User: The target is a carrier domain-containing protein from Gammaproteobacteria, possibly just one domain of it: MTQLNAILVANKIKEIISERLDLDIPISGINETAGLASEVGVDSIGFIELKFQCEEEFKIQIDEEEFVPEHFFSVHTLSSFIIEKSGALQQ

The starting binder is a nanobody: QVQLVESGGGLVQAGGSLRLSCAASGSDLSKDVVGWYRQAPGKQRELVAAIFSKIPDIYADSVKGRFTLSRDNAKNTVYLQMNSLKPEDTAVYYCNVGFLEQYWGQGTQVTVSS

The predicted pose of the binder on its target:
């Protein structure tokens, strides 16, 4: 259950990065553990857009104190954060 | 202004060990994700390991069990202990920090001879 939700969330994040951040990278080229800034090439404008797209897609609010490198390092860390933020009902 | 200085590289025989250091000024590494990357000739830069404040460290599959991250917050320094080195580990190693702005060190050469 939790692993299936993580897969779906991670895939949606890759879709946002590939299609909505004006990056020329296919979904298949985004490694889940790759550094989004250091390897994938998301810049500061891209991170702000990624934050807003995730809020819209997953119906969450990402507070200023949560917009930090530990959460946004990779697709993996971001999906884990989103799942935890969405609440304990995710089993 | 954030500055990163790597050190500890050099020439070592296969099976040997090296410890790389990444010392920072102008930033508090204890609150950042610190990544070690490497780039071998003719290859793309790849993540080797990343140390986090609240979650488990990440290691590339090729280095798991051989490389270990540690942190000395008093010295604002992150270490990469590299054991059982192989010729395939030959590369320039870079430390990286940052989120909205990226900072890289100058790199330190690691050469593992057979």
């Amino acid at each position: 259950m939790t692993q299936l939700n993580a897969i779906l969330v991670a895939n949606k994040i890759k879709e946002i990065i590939s299609e909505r951040l004006d990056l020329d990278i296919p979904i298949s080229g985004i490694n889940e553990t790759a550094g989004l800034a250091s390897e994938v090439g998301v810049d500061s404008i891209g991170f702000i857009e990624l934050k807003f797209q995730c809020e819209e897609e997953f119906k969450i609010q990402i507070d200023e104190e949560e917009f930090v490198p530990e959460h946004f390092f990779s697709v993996h860390t971001l999906s884990s954060f989103i799942i935890e933020k969405s609440g304990a009902l995710q089993q | 202004q954030v500055q990163l200085v790597e050190s500890g590289g050099g020439l070592v025989q296969a099976g040997g060990s090296l410890r790389l250091s990444c010392a920072a000024s102008g930033s508090d590494l204890s609150k950042d994700v610190v990544g070690w990357y490497r780039q071998a000739p003719g290859k793309q830069r790849e993540l080797v390991a990343a140390i986090f404040s609240k979650i488990p460290d990440i290691y590339a599959d090729s280095v798991k069990g051989r490389f270990t991250l540690s942190r000395d917050n008093a010295k604002n320094t992150v270490y990469l202990q590299m054991n059982s080195l192989k010729p395939e580990d030959t590369a320039v190693y870079y430390c990286n920090v940052g989120f909205l702005e990226q900072y890289w060190g100058q790199g330190t050469q690691v050469t593992v001879s057979s």

What is the site like?

Advisor: It spans helices and loops, mixing nonpolar target residues such as Phe47, Phe67, Pro69 and Phe73 with polar ones such as Ser38 and Glu70. All structures and binding effects here are computed predictions, not measurements. Numbering is sequential along each chain, not by an antibody scheme.

User: What does Phe99→Ser do in the binder's CDR3 loop?

Advisor: The starting design has no reliable pose, so Phe99's contacts are unknown. Predicted affinity is lower with serine. This candidate cannot be placed either, leaving the cause open.

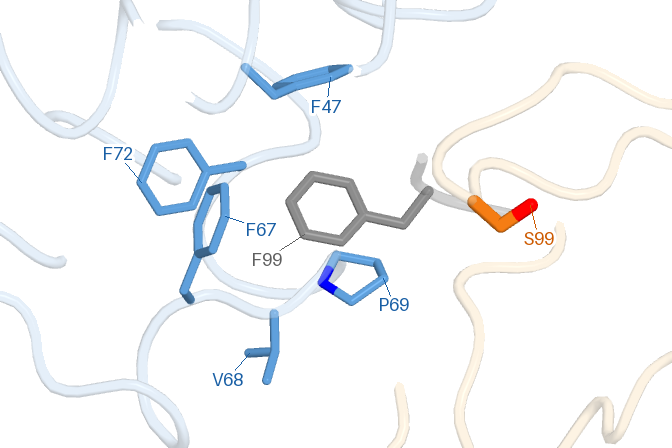
Phe99→Ser near target Phe47, Phe67 and Phe72, with the old side chain gray, the new one orange and target residues blue. In every panel, a dashed line is a polar contact in that particular model; a bond that most other predictions lack is treated as absent in the text.

User: And Phe99→His?

Advisor: From the same uncertain start, histidine gives a poorer predicted binder. No dependable contacts emerge to explain why.

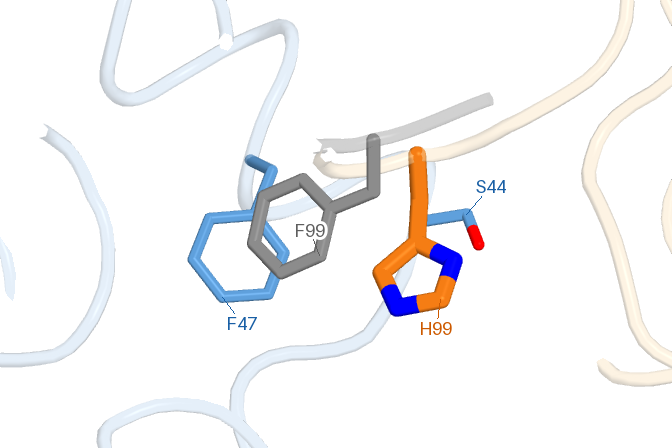
Phe99→His near target Ser44 and Phe47, with the old binder overlaid on the new pose.

User: What about Phe52→Pro/Ser53→Asn in CDR2?

Advisor: Neither original residue has known partners. Predicted binding is reduced, the pose stays uncertain, and the two effects cannot be separated.

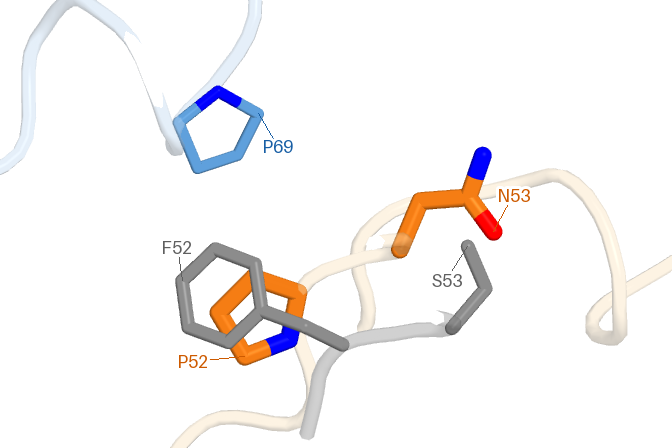
Phe52→Pro/Ser53→Asn near target Pro69, with the old binder overlaid on the new pose.

User: How does Ser53→Ile fare?

Advisor: Ser53 has no assignable contacts. With isoleucine, predicted affinity is much higher, and this becomes the working design. A credible pose appears, with Ile53 resting against target Glu70 and hydrogen-bonding to it through the binder's backbone. Serine has the same backbone, so the branched, nonpolar side chain may help by shaping the loop.

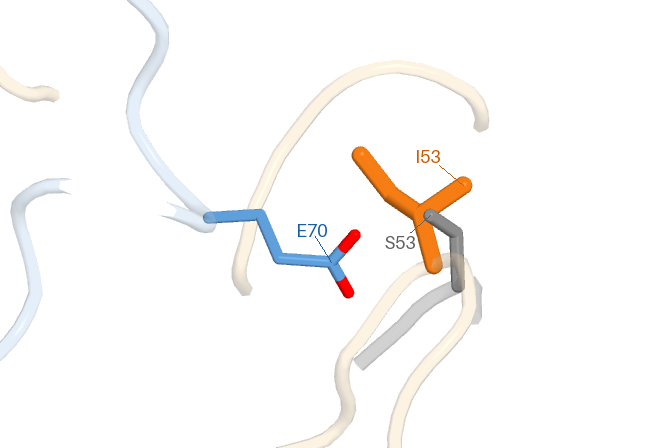
Ser53→Ile beside target Glu70.

User: What about Ile55→Met/Ile58→Leu, also in CDR2?

Advisor: Ile55 lies against target Glu70 and makes a backbone hydrogen bond to it, while Ile58 grazes target Phe73. Predicted binding is improved, and both mutations are kept. Met55 retains those Glu70 contacts and reaches target Thr77, Leu58 meets target Thr33, and binder Asp32 now touches target Pro69. Broader packing may explain the gain, though neither mutation can be credited alone.

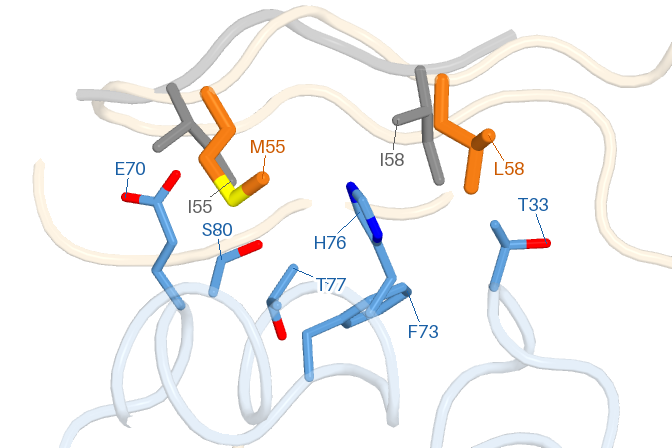
Ile55→Met/Ile58→Leu among target Thr33, Glu70, Phe73 and Thr77.

User: And Phe99→Met?

Advisor: Phe99 now sits against a hydrophobic target patch of Phe47, Phe67, Val68, Pro69 and Phe72. Methionine is predicted to be advantageous and joins the working design. It touches the same residues, so contacts alone do not explain the gain. A flexible, nonpolar chain may simply fit them more comfortably.

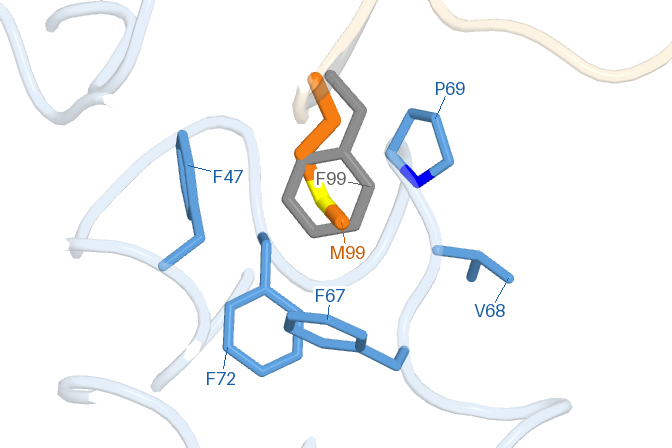
Phe99→Met with target Phe47, Phe67, Val68, Pro69 and Phe72.

User: What happens with Lys31→Ile in CDR1?

Advisor: Lys31 has no consistent contact with the target. The candidate is a far poorer predicted binder, with no trustworthy pose. No lost contact accounts for this, though an effect on loop shape is possible.

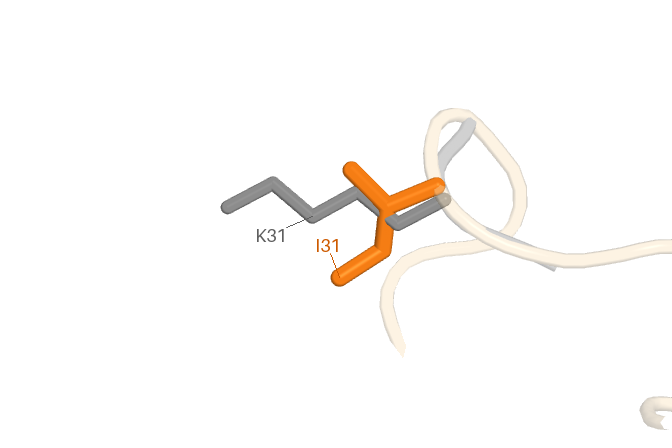
Lys31→Ile overlaid on the working design's pose, with no target residue close enough to draw.

User: And Leu100→Arg in CDR3?

Advisor: Leu100 nestles against target Ser44, Phe47 and Phe67. Arginine is predicted to be very damaging, and the binder's placement becomes uncertain. A charged group probably suits this largely aromatic surface poorly.

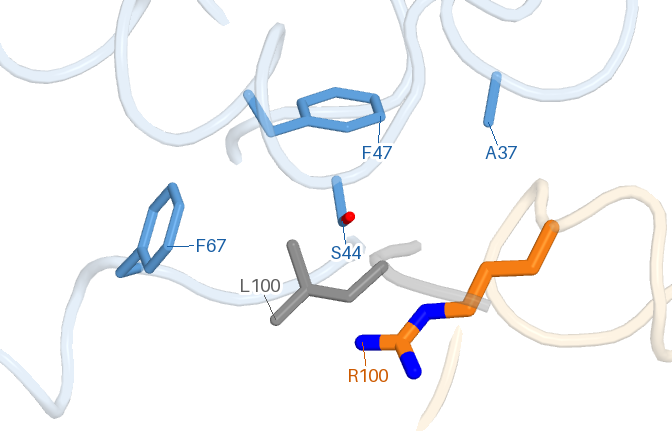
Leu100→Arg on the working design's pose, near target Ser44, Phe47 and Phe67.

User: What does Phe52→Tyr do?

Advisor: Phe52 contacts target Glu70, Phe73 and Thr77. Predicted affinity is much lower, and no clear pose remains. Tyrosine adds only a hydroxyl, which may lack room or a hydrogen-bond partner.

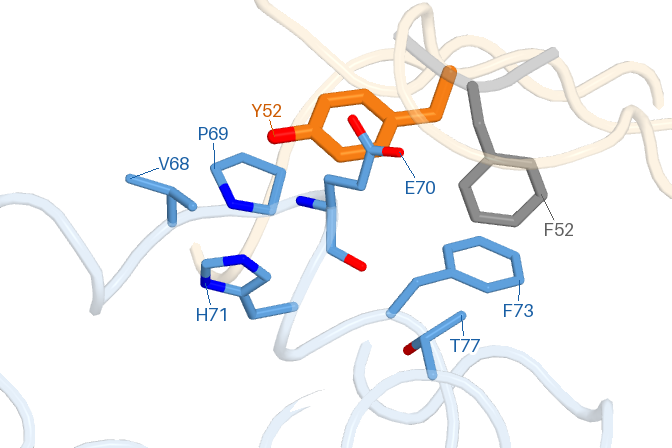
Phe52→Tyr on the working design's pose, near target Glu70, Phe73 and Thr77.

User: How about Val33→Tyr/Ile53→Phe?

Advisor: Val33, in CDR1, touches target Pro69, Glu70 and Phe73. Ile53 at this stage shows just its backbone bond to Glu70. Predicted binding is sharply reduced, without a reliable pose. Either larger ring could crowd the interface.

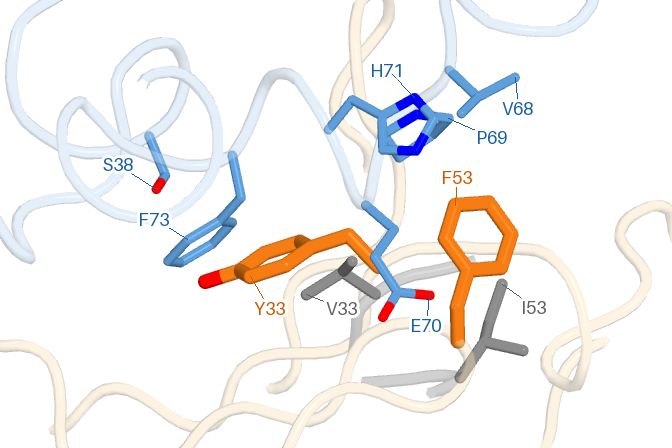
Val33→Tyr/Ile53→Phe on the working design's pose, near target Pro69, Glu70 and Phe73.

User: And Asn96→Phe in CDR3?

Advisor: Asn96 only brushes target Ser38. The result is a much poorer predicted binder that cannot be placed with confidence. A bulky, nonpolar ring may not fit where the small amide sits.

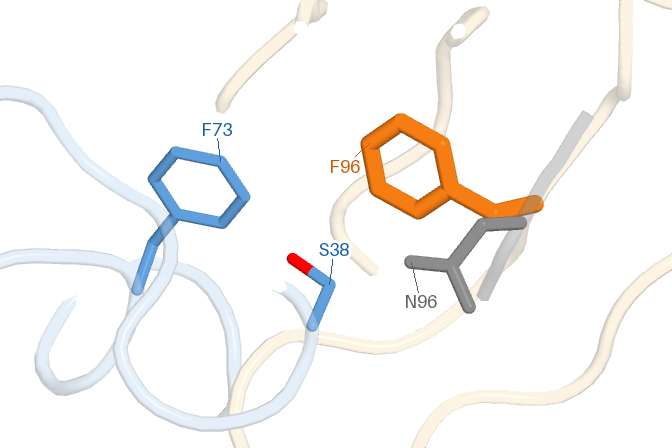
Asn96→Phe on the working design's pose, near target Ser38 and Phe73.

User: What about Ile53→Arg?

Advisor: Ile53 bonds through its backbone to target Glu70. With arginine, predicted affinity is far lower. That bond survives and no salt bridge appears, so the contacts do not explain the loss. Isoleucine may matter for the loop's own structure.

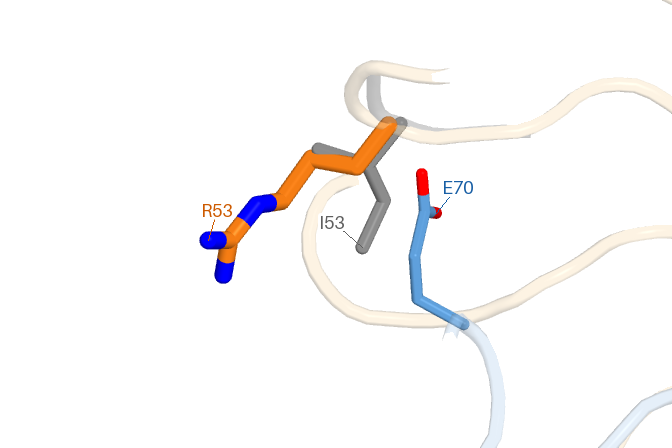
Ile53→Arg beside target Glu70.

User: How does Gln102→Tyr fare in CDR3?

Advisor: Gln102 lies against target Ala37 and Ser38. The mutation is predicted to be strongly damaging and leaves the pose unresolved. A rigid ring may follow this target loop less easily than glutamine does.

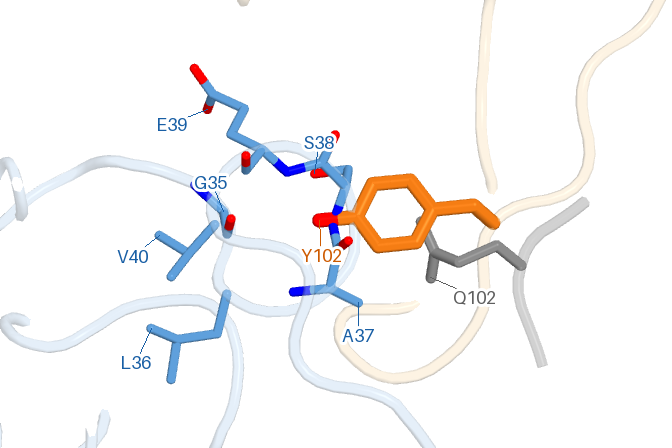
Gln102→Tyr on the working design's pose, near target Ala37, Ser38 and Glu39.

User: And Val33→Tyr/Lys54→Arg?

Advisor: Val33 meets target Pro69, Glu70 and Phe73, while the backbone of Lys54, in CDR2, bonds to Glu70. Predicted binding is greatly reduced, with no dependable pose. Arginine preserves the charge, making tyrosine the likelier cause, but this pair cannot establish that.

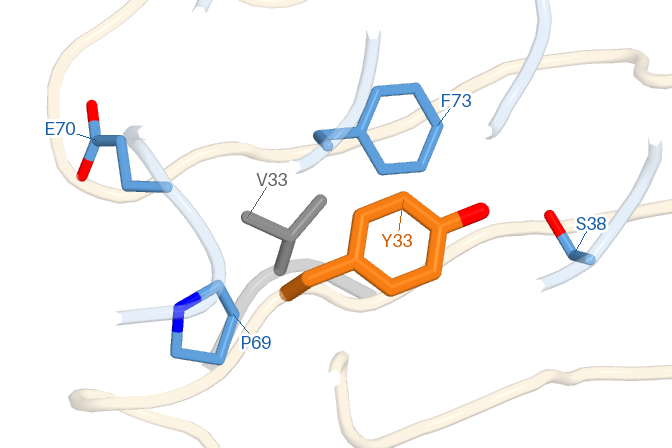
Val33→Tyr on the working design's pose, near target Ser38, Pro69, Glu70 and Phe73.

User: What about Asp32→Ser/Leu100→Ala?

Advisor: Asp32, in CDR1, touches target Pro69, and Leu100 covers target Ser44, Phe47 and Phe67. This candidate is a far poorer predicted binder whose placement is unclear. Both side chains shrink, so packing could be lost at either position.

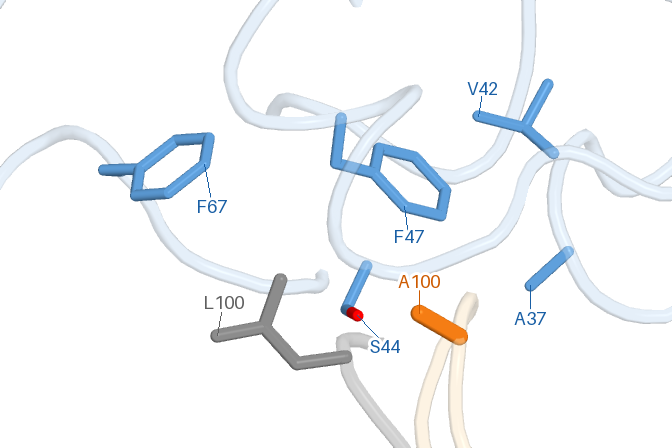
Leu100→Ala on the working design's pose, near target Ser44, Phe47 and Phe67.

User: What does Val33→Tyr do alone?

Advisor: It replaces the valine lying against target Pro69, Glu70 and Phe73, and predicted affinity is much lower. Tyr33 keeps Pro69 and Phe73 but loses Glu70. Binder Asp32 now presses against Glu70 and bonds to its backbone, bringing two negative charges close, while binder Gln102 loses target Ser38. The larger ring seems to shift the interface, which could also explain both pairs containing it.

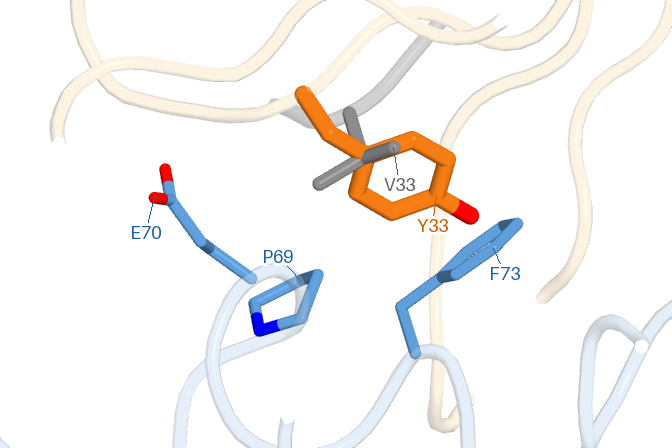
Val33→Tyr with target Pro69, Glu70 and Phe73.

User: And Ile53→Thr?

Advisor: Ile53's contact is again its backbone bond to target Glu70. Predicted binding is greatly reduced. Threonine keeps that bond and adds another to Glu70, but binder Asp32 loses target Pro69 and binder Leu100 loses target Phe67. The extra hydrogen bond apparently does not repay the packing lost elsewhere.

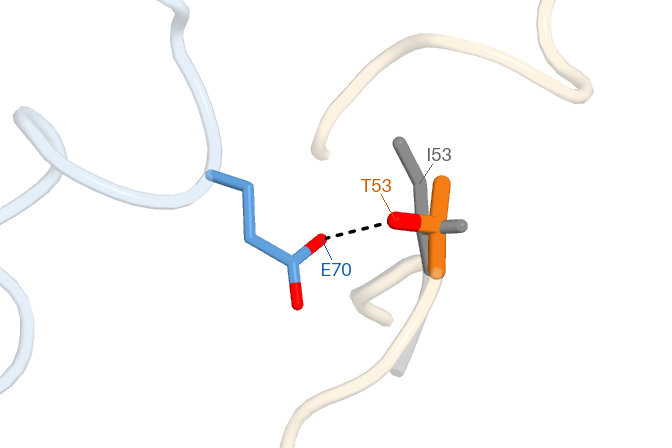
Ile53→Thr beside target Glu70.

User: Which design comes out best overall?

Advisor: The one carrying Ser53→Ile/Ile55→Met/Ile58→Leu/Phe99→Met. It is a far better predicted binder than the start, with moderate confidence in its modelled interface. Its sequence is: QVQLVESGGGLVQAGGSLRLSCAASGSDLSKDVVGWYRQAPGKQRELVAAIFIKMPDLYADSVKGRFTLSRDNAKNTVYLQMNSLKPEDTAVYYCNVGMLEQYWGQGTQVTVSS

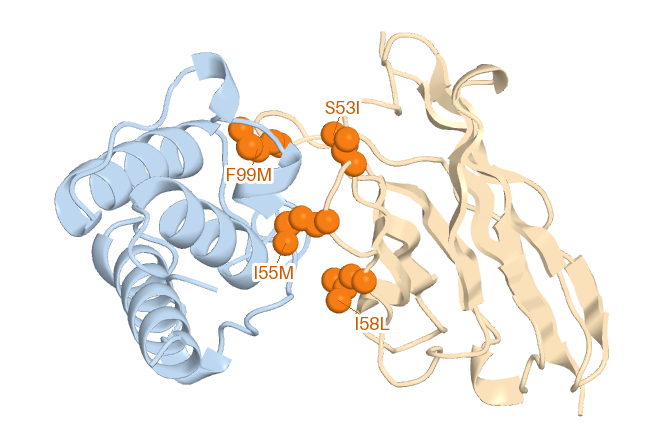
The whole final complex, with the target pale blue, the binder pale orange and side chains that differ from the start as orange spheres.

User: What does this target want from a binder?

Advisor: The predictions favor nonpolar CDR3 side chains on the patch around target Phe47 and Phe67, with methionine at 99 and leucine at 100. They also favor a CDR2 whose backbone at 53 to 55 bonds to target Glu70, with isoleucine at 53 and, as a pair, Met55 and Leu58. Nearby, the binder's compact Val33 and aromatic Phe52 cover target Phe73.

Around target Ser38, binder Gln102 and framework residues Tyr37 and Trp104 complete the interface, with Tyr37 supplying a hydrogen bond, though those framework positions are untested.

The predictions argue against aromatic bulk at binder positions 33, 96 and 102, an added hydroxyl at 52, arginine at 100, and polar or charged replacements at 53. They also favor keeping Lys31 over isoleucine, so a position without steady contacts is not necessarily free to change.